Client: Which surface of the target does the antibody cover?

Consultant: A mostly helical patch on a DUF1871 domain-containing protein from Bacillales, where phenylalanines lie among charged side chains. None of these binders has been made or assayed, so every structure and binding effect is a prediction.

Client: This is the target sequence: MEGSKMLNEKLREVINKWDPLGLGPGAYEVEVVDIIQAVHEIDDLKYLAKRIQFIYEFSFEESIPLPECQKVARRMLLLKETSPYAV

And this is the starting antibody Fv: VH: QVQLVQSGAEVKKPGSSVKVSCKASGYTFKSHLIHWVRQAPGQGLEWMGIISPKSDYAYYNQRFKGRVTITADESTSTAYMELSSLRSEDTAVYYCARQGSGAAGLDYWGQGTLVTVSS VL: DIVMTQTPLSLSVTPGQPASISCRSSQSLLHSNGNTYLHWYLQKPGQSPQLLIYKVSNRFSGVPDRFSGSGSGTDFTLKISRVEAEDVGVYYCMQVYTPRYTFGQGTKLEIK

Folding the sequences together gives this model.
């Protein structure tokens, strides 16, 4: 019963560590929530990466290169795939 | 100088689809997000969805439950909104609007496209 | 969805007098980056909406200085210091804090 909560904590750690705009802790609270929800909704790597790129573009008007978004998306999808509560 | 010009008014039967175009000029098309907003007669504004022409990613108001598709063609600087399975309550003026720099809201709007759905 | 509630829904004002329109959100619009994504639009009769105020208090280019916006968190106000005939129309607030954008119901401003 702790698996989904642990998955979300792991995803939050990945996203916060990524810090793609160099803004530091606390700068991405809205984006972290949106990305975690996207990971639960999207299984396709390319669509998840585009969603992540959009989330930052929307909030900050910054275009994070799609390959960087794909790298972090791949890591998060692997975490989701190996979680016993992913579905 | 920034301009969004939409396609002309349409009359549609229930169950059909409509595709509205929005041609942008006076700026670099892929540098700004494009929104679609509708307004039923005598009613307020309702957000339908958004597209990033740069990433080609569209995000929709779930109220439309997959009936709306938003696309962009960078080569023609044109965004499109297609609404399928039309109902009488889809009768509205449909607007495209550009998101301004610095997340400055919807700074330029198209002239609107009236879509009338009637049997 | 974040619900945006405008008051009043209709306002009748003598030319030259002030007007004030309130917009309230069902949750805070303050983003962790320090911005508050609350915008105001005017739709004049027969026209497309036009941007007046963005991010609470910033006047869009060409908007007269008799328009001002204020507020924080969940409570926002658009003020017109002296209403003119060209100010008639419907005023909308809009939130973009989440990607689920919502408008207030609109406030119709008329000249008495």
């Amino acid at each position: 019963m702790e698996g989904s909560k642990m998955l979300n904590e792991k995803l939050r750690e990945v996203i916060n560590k990524w810090d793609p705009l160099g803004l530091g802790p606390g700068a991405y609270e809205v984006e972290v929530v949106d990305i975690i929800q996207a990971v639960h909704e999207i299984d396709d790597l390319k669509y998840l990466a585009k969603r992540i790129q959009f989330i930052y573009e929307f909030s900050f008007e910054e275009s994070i290169p799609l390959p960087e978004c794909q790298k972090v998306a791949r890591r998060m999808l692997l975490l989701k795939e190996t979680s016993p509560y992913a579905v | 100088q920034v301009q969004l010009v939409q396609s002309g008014a349409e009359v549609k039967k229930p169950g059909s689809s409509v595709k509205v175009s929005c041609k942008a000029s006076g700026y670099t098309f892929k540098s700004h997000l494009i929104h679609w907003v509708r307004q039923a007669p005598g009613q307020g504004l309702e957000w339908m969805g958004i597209i990033s022409p740069k990433s080609d990613y569209a995000y929709y108001n779930q109220r439309f439950k997959g009936r709306v598709t938003i696309t962009a063609d960078e080569s023609t600087s044109t965004a499109y909104m297609e609404l399928s399975s039309l109902r009488s309550e889809d009768t509205a003026v449909y607007y495209c609007a550009r998101q301004g720099s610095g997340a400055a809201g919807l700074d330029y709007w198209g002239q609107g496209t009236l879509v009338t759905v009637s049997s | 969805d974040i619900v945006m509630t405008q008051t009043p829904l209709s306002l009748s004002v003598t030319p030259g007098q002030p007007a004030s329109i309130s917009c309230r959100s069902s949750q805070s619009l303050l983003h962790s980056n320090g911005n508050t994504y609350l915008h105001w639009y005017l739709q004049k009769p027969g026209q497309s909406p036009q941007l007046l105020i963005y991010k609470v208090s910033n006047r869009f280019s060409g908007v007269p200085d008799r328009f001002s916006g204020s507020g924080s968190g969940t409570d926002f106000t658009l003020k017109i210091s002296r209403v003119e005939a060209e100010d008639v129309g419907v005023y909308y607030c809009m939130q973009v804090y989440t990607p689920r954008y919502t408008f207030g119901q609109g406030t119709k401003l008329e000249i008495k």

Consultant: Numbering runs sequentially along each chain. HC and LC mark the binder's heavy and light chains, and residues with neither label belong to the target. Each trial modifies the best design so far, the incumbent, and is compared with it.

Client: What does HC Tyr57→Asp/HC Gly102→Tyr do?

Consultant: It is predicted to be harmful. In the start, HC Tyr57 in CDR-H2 rests against the target's Lys50, Arg51 and Phe54, while the backbone of HC Gly102 in CDR-H3 hydrogen-bonds to Glu61. The variant cannot be placed reliably on the target, so its contacts are unknown and neither replacement can be singled out.

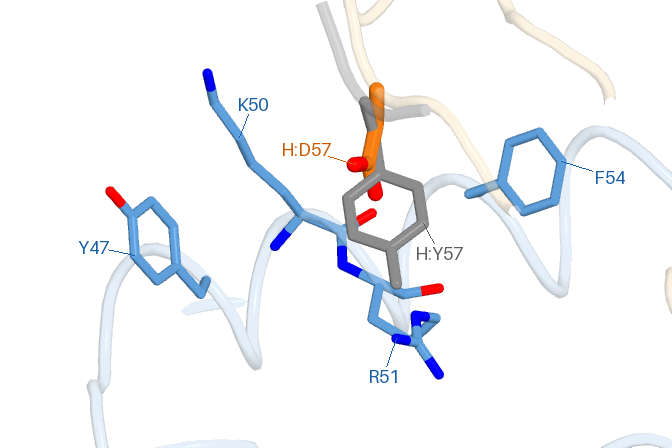
HC Tyr57→Asp, with the old side chain gray, the new one orange, and target Tyr47, Lys50, Arg51 and Phe54 blue. Throughout, dashed lines are the polar contacts of just the one model drawn; only those that persist from model to model count as bonds in the text.

Client: And HC Tyr57→Gly alone?

Consultant: Predicted affinity is lower, again without a dependable bound structure. Glycine removes the whole side chain, so the ring probably matters: tyrosine can cover both Phe54 and the hydrocarbon stems of Lys50 and Arg51.

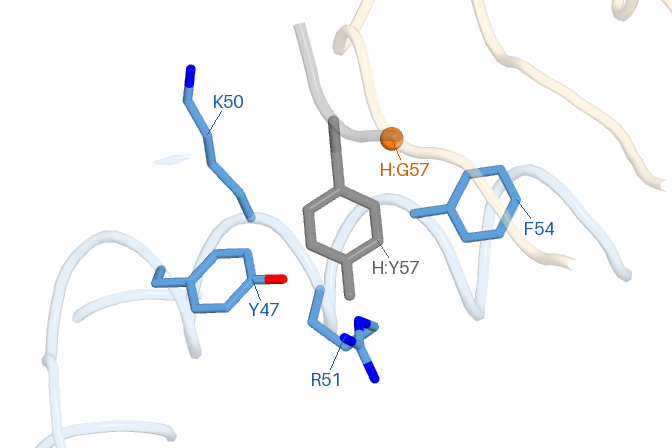
HC Tyr57→Gly beside target Tyr47, Lys50, Arg51 and Phe54.

Client: How about HC Leu33→Arg/HC Tyr57→Val?

Consultant: That is a poorer predicted binder, so the start stays. HC Leu33, in CDR-H1, lies against Glu57 and Phe58 beforehand, but the variant's placement is uncertain. Losing the tyrosine could account for the result, which leaves the arginine's effect open.

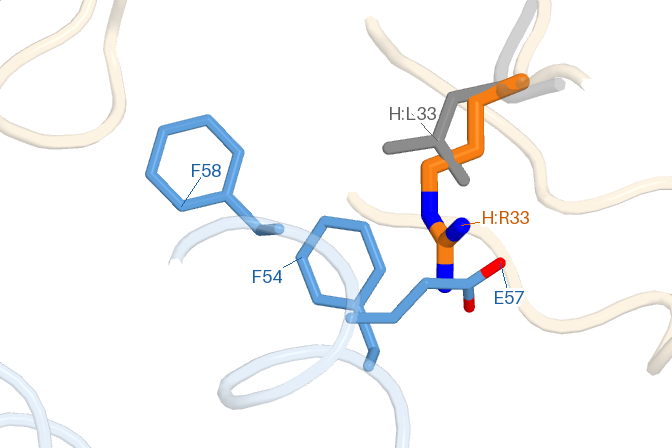
HC Leu33→Arg, overlaid on the earlier design's pose, with target Phe54, Glu57 and Phe58.

Client: What comes of HC Lys54→Ile/HC Ser101→Arg?

Consultant: Predicted affinity is about unchanged, and the pair is not kept. In CDR-H2, isoleucine touches Glu57 where lysine touches Ser63. In CDR-H3, arginine turns serine's glancing contact with Glu61 into packing and a salt bridge. The bridge may hardly repay the cost of pulling charges from water, or the two replacements may cancel.

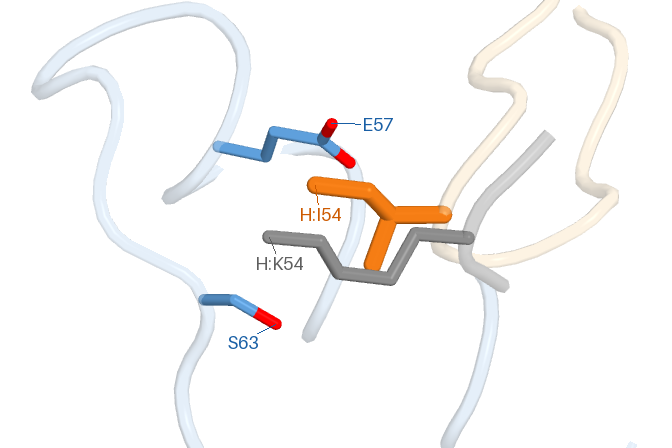
HC Lys54→Ile with target Glu57 and Ser63.

Client: And HC Ala103→Arg?

Consultant: A large predicted gain, and it becomes the incumbent. At this CDR-H3 position, alanine offers a backbone hydrogen bond to Glu61, whereas arginine lies along Phe58 and Ser59. Its long side chain plausibly covers surface that a methyl group cannot reach. LC Arg100 also picks up a salt bridge with the target's Asp34, which may contribute.

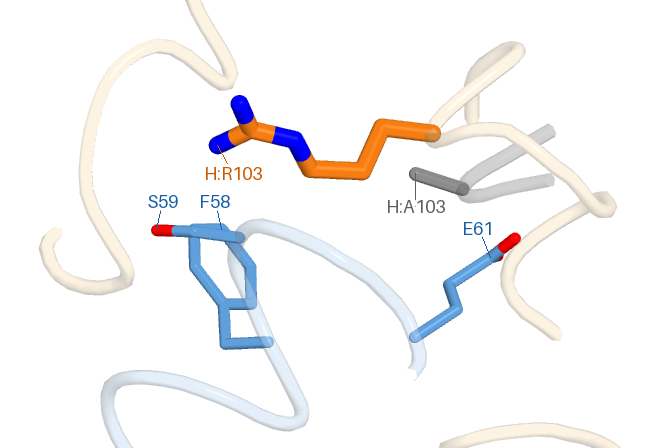
HC Ala103→Arg with target Phe58, Ser59 and Glu61.

Client: What about LC Tyr97→Leu/LC Tyr101→His, in CDR-L3?

Consultant: Together they are predicted to be helpful, and both carry forward. Their partners stay the same: Val30 for the leucine and Phe58 for the histidine. Elsewhere, HC Arg103 gains a hydrogen bond to the backbone of Ser59, and LC Arg100 loses its bridge to Asp34. The smaller side chains may let the loops settle more comfortably, but the trial does not separate their effects.

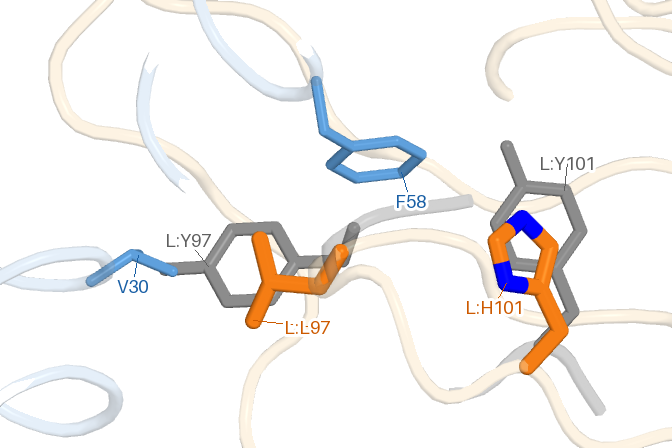
LC Tyr97→Leu/LC Tyr101→His with target Val30 and Phe58.

Client: How does HC Ser55→Leu/LC Val96→Gly fare?

Consultant: It is a better predicted binder and takes over as incumbent. In CDR-H2, serine's hydrogen bond to Glu57 gives way to leucine nestling against Gln53, Phe54 and Glu57. In CDR-L3, valine and glycine alike only graze Phe58. Burying more of the helix under leucine seems the likelier cause, though the two replacements arrive together.

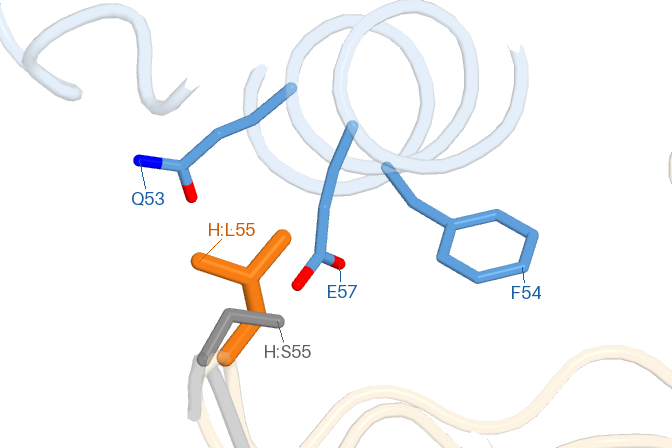
HC Ser55→Leu with target Gln53, Phe54 and Glu57.

Client: And HC Ser52→Lys/HC Arg103→Asn?

Consultant: A predicted loss. HC Ser52, in CDR-H2, touches Phe54 and hydrogen-bonds to Glu57; lysine contacts both and forms a salt bridge with the glutamate. Asparagine, however, only skims Phe58 and Glu61, giving up arginine's packing and its bond to the Ser59 backbone. That may outweigh both the bridge and a new contact between HC Leu33 and Phe54, or the lysine may itself fit poorly.

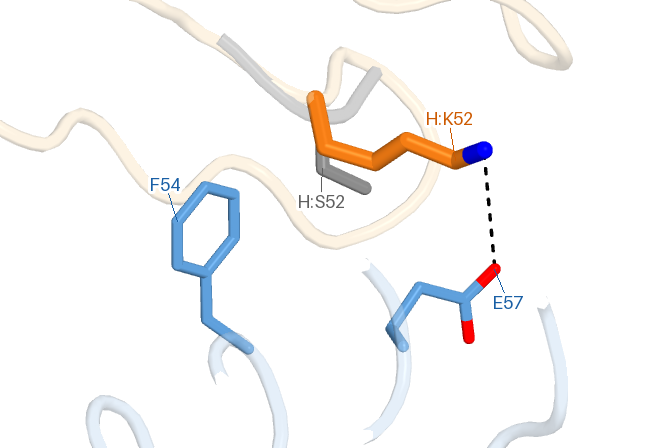
HC Ser52→Lys with target Phe54 and Glu57.

Client: What does HC Leu55→Gly do?

Consultant: It lowers predicted affinity. Glycine keeps none of leucine's hold on Gln53, Phe54 and Glu57, and HC Ser52 loses its hydrogen bond to Glu57. New contacts from HC Leu33 to Phe54 and from HC Tyr57 to Tyr47 evidently do not compensate. As a single replacement, this supports a contribution from the leucine itself.

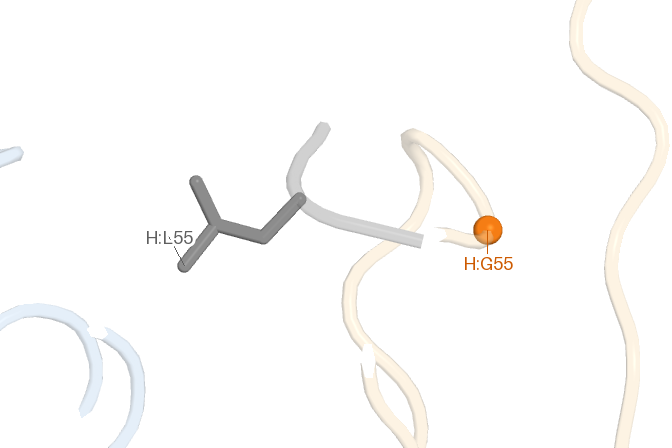
HC Leu55→Gly, with the old binder overlaid on the new pose and no target residue near enough to draw.

Client: How about HC Tyr57→Val/HC Ser101→Gly?

Consultant: The pair is predicted to be harmful. Valine still reaches Lys50 and Phe54 but loses Arg51, which the incumbent's tyrosine both leans on and hydrogen-bonds to. At HC position 101, serine and glycine each merely brush Glu61. The likely cause is that valine lacks tyrosine's reach and hydroxyl group.

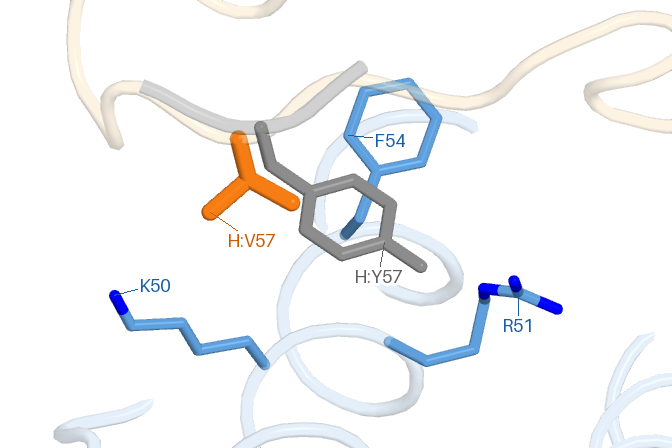
HC Tyr57→Val with target Lys50, Arg51 and Phe54.

Client: And HC Leu33→Val/LC Leu97→Asn?

Consultant: Predicted affinity is far lower. In this incumbent HC Leu33 only grazes Phe54, Glu57 and Phe58, and valine makes no lasting contact. LC Leu97 sits against Val30, whereas asparagine scarcely meets Val30 or Phe58. A polar amide is a poor partner for that nonpolar surface, making it the stronger suspect, though it is not isolated.

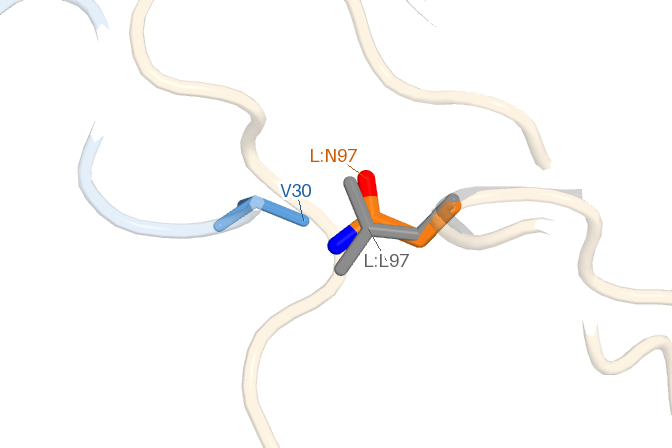
LC Leu97→Asn with target Val30.

Client: What happens with HC Ser52→Arg/LC Leu97→Tyr?

Consultant: It gives a large predicted loss. Arginine forms a salt bridge with Glu57 and a hydrogen bond to Ser63, but lacks serine's contact with Phe54. HC Leu55 also comes away from Phe54 and Glu57, and LC Ser32 loses its packing against Ala27. Tyrosine meets Val30 as leucine does. The bulky arginine may displace its neighbour, though restoring the tyrosine could cost something too.

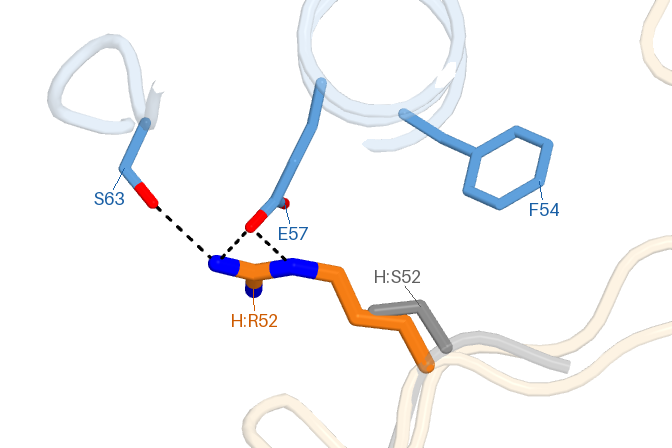
HC Ser52→Arg with target Phe54, Glu57 and Ser63.

Client: And HC Leu55→Lys/HC Arg103→Met?

Consultant: That is a much poorer predicted binder. Lysine retains Gln53 and hydrogen-bonds to Ser63, but abandons Phe54 and Glu57. Methionine still covers Phe58 and Ser59, without arginine's hydrogen bond to the target backbone. HC Leu33 gains contact with Phe54, yet each replacement removes an interaction, and either or both could be responsible.

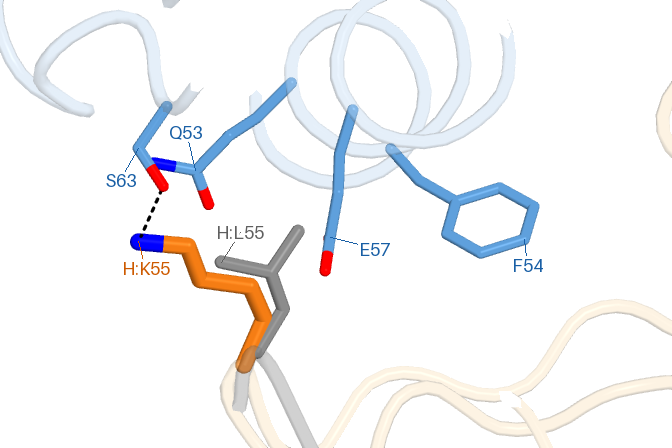
HC Leu55→Lys with target Gln53, Phe54, Glu57 and Ser63.

Client: What about HC Leu33→Lys/HC Gln99→Val?

Consultant: It is predicted to be harmless but no improvement, so the incumbent stays. Where leucine has only faint contacts, lysine presses against Phe54, Glu57 and Phe58, salt-bridges to Glu57 and hydrogen-bonds to its backbone. In CDR-H3, valine loses glutamine's slight touch on Phe58. The contacts do not explain why so much added interaction brings no predicted gain.

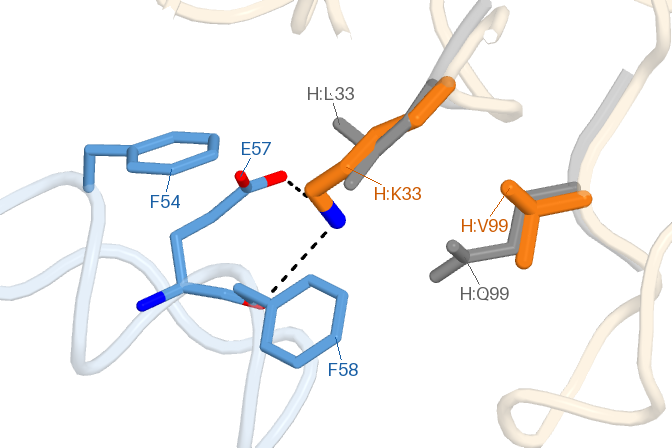
HC Leu33→Lys/HC Gln99→Val with target Phe54, Glu57 and Phe58.

Client: And HC Leu33→Ala alone?

Consultant: Predicted affinity stays about level, and leucine is retained. Alanine has no persistent contact, but leucine's was marginal anyway. This tolerance suggests that the earlier large predicted loss with HC Leu33→Val/LC Leu97→Asn comes mainly from the asparagine.

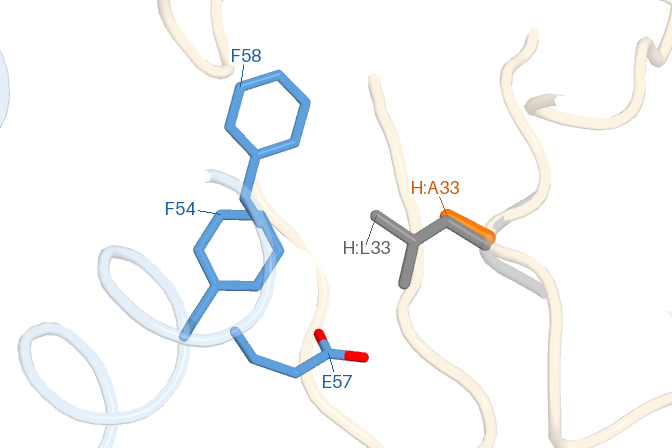
HC Leu33→Ala with target Phe54, Glu57 and Phe58.

Client: How does HC Leu55→Asp/LC Ser32→Val fare?

Consultant: It brings a predicted loss and is not kept. Aspartate touches Gln53 and hydrogen-bonds to Ser63 and, through its backbone, to Lys50. But it gives up leucine's packing on Phe54 and Glu57 and puts a negative charge near that glutamate. In CDR-L1, valine stays against Ala27 but loses serine's hydrogen bond to that residue's backbone. Both changes could hurt.

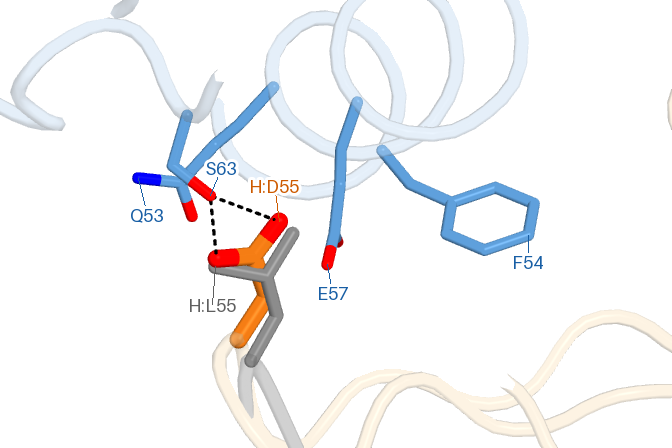
HC Leu55→Asp with target Gln53, Phe54, Glu57 and Ser63.

Client: Which design is best overall?

Consultant: The one carrying HC Ser55→Leu/HC Ala103→Arg/LC Val96→Gly/LC Tyr97→Leu/LC Tyr101→His. Its predicted affinity is far higher than the start's, and its interface is modelled with confidence.

Its sequence is: VH: QVQLVQSGAEVKKPGSSVKVSCKASGYTFKSHLIHWVRQAPGQGLEWMGIISPKLDYAYYNQRFKGRVTITADESTSTAYMELSSLRSEDTAVYYCARQGSGRAGLDYWGQGTLVTVSS VL: DIVMTQTPLSLSVTPGQPASISCRSSQSLLHSNGNTYLHWYLQKPGQSPQLLIYKVSNRFSGVPDRFSGSGSGTDFTLKISRVEAEDVGVYYCMQGLTPRHTFGQGTKLEIK

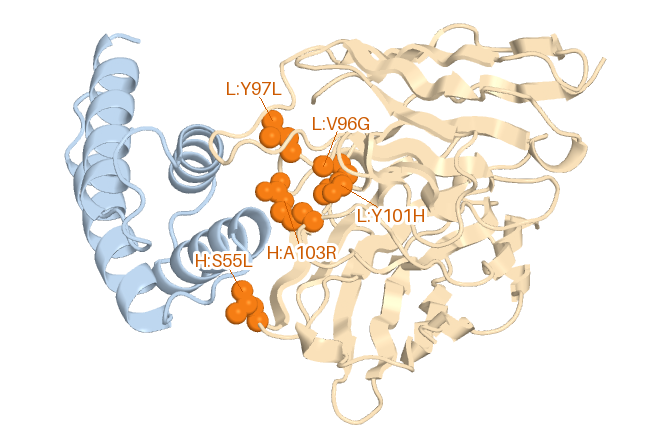
The whole final complex, with the target pale blue, the binder pale orange and side chains that differ from the start as orange spheres.

Client: So what does this target want from a binder?

Consultant: The predictions favor covering Phe54 and Phe58, with hydrogen bonds around the edges. The best-supported choices are a nonpolar leucine at HC 55, a tyrosine at HC 57 spanning Lys50, Arg51 and Phe54, and an arginine at HC 103 that lies on Phe58 and bonds to the Ser59 backbone. Paired replacements also point, less firmly, to a small serine at HC 52 and a leucine at LC 97 against Val30. HC Ile50, HC Tyr59, LC Pro99 and LC His101 complete the modelled cover over the two phenylalanines, while HC 33 tolerates alanine.

The predictions argue against shortening HC 57 or HC 103, glycine or a charge at HC 55, long basic side chains at HC 52, and a polar amide at LC 97. Despite the acidic residues on this surface, no variant adding a salt bridge to Glu57 or Glu61 is a better predicted binder, so such bridges look like a poor trade for close packing.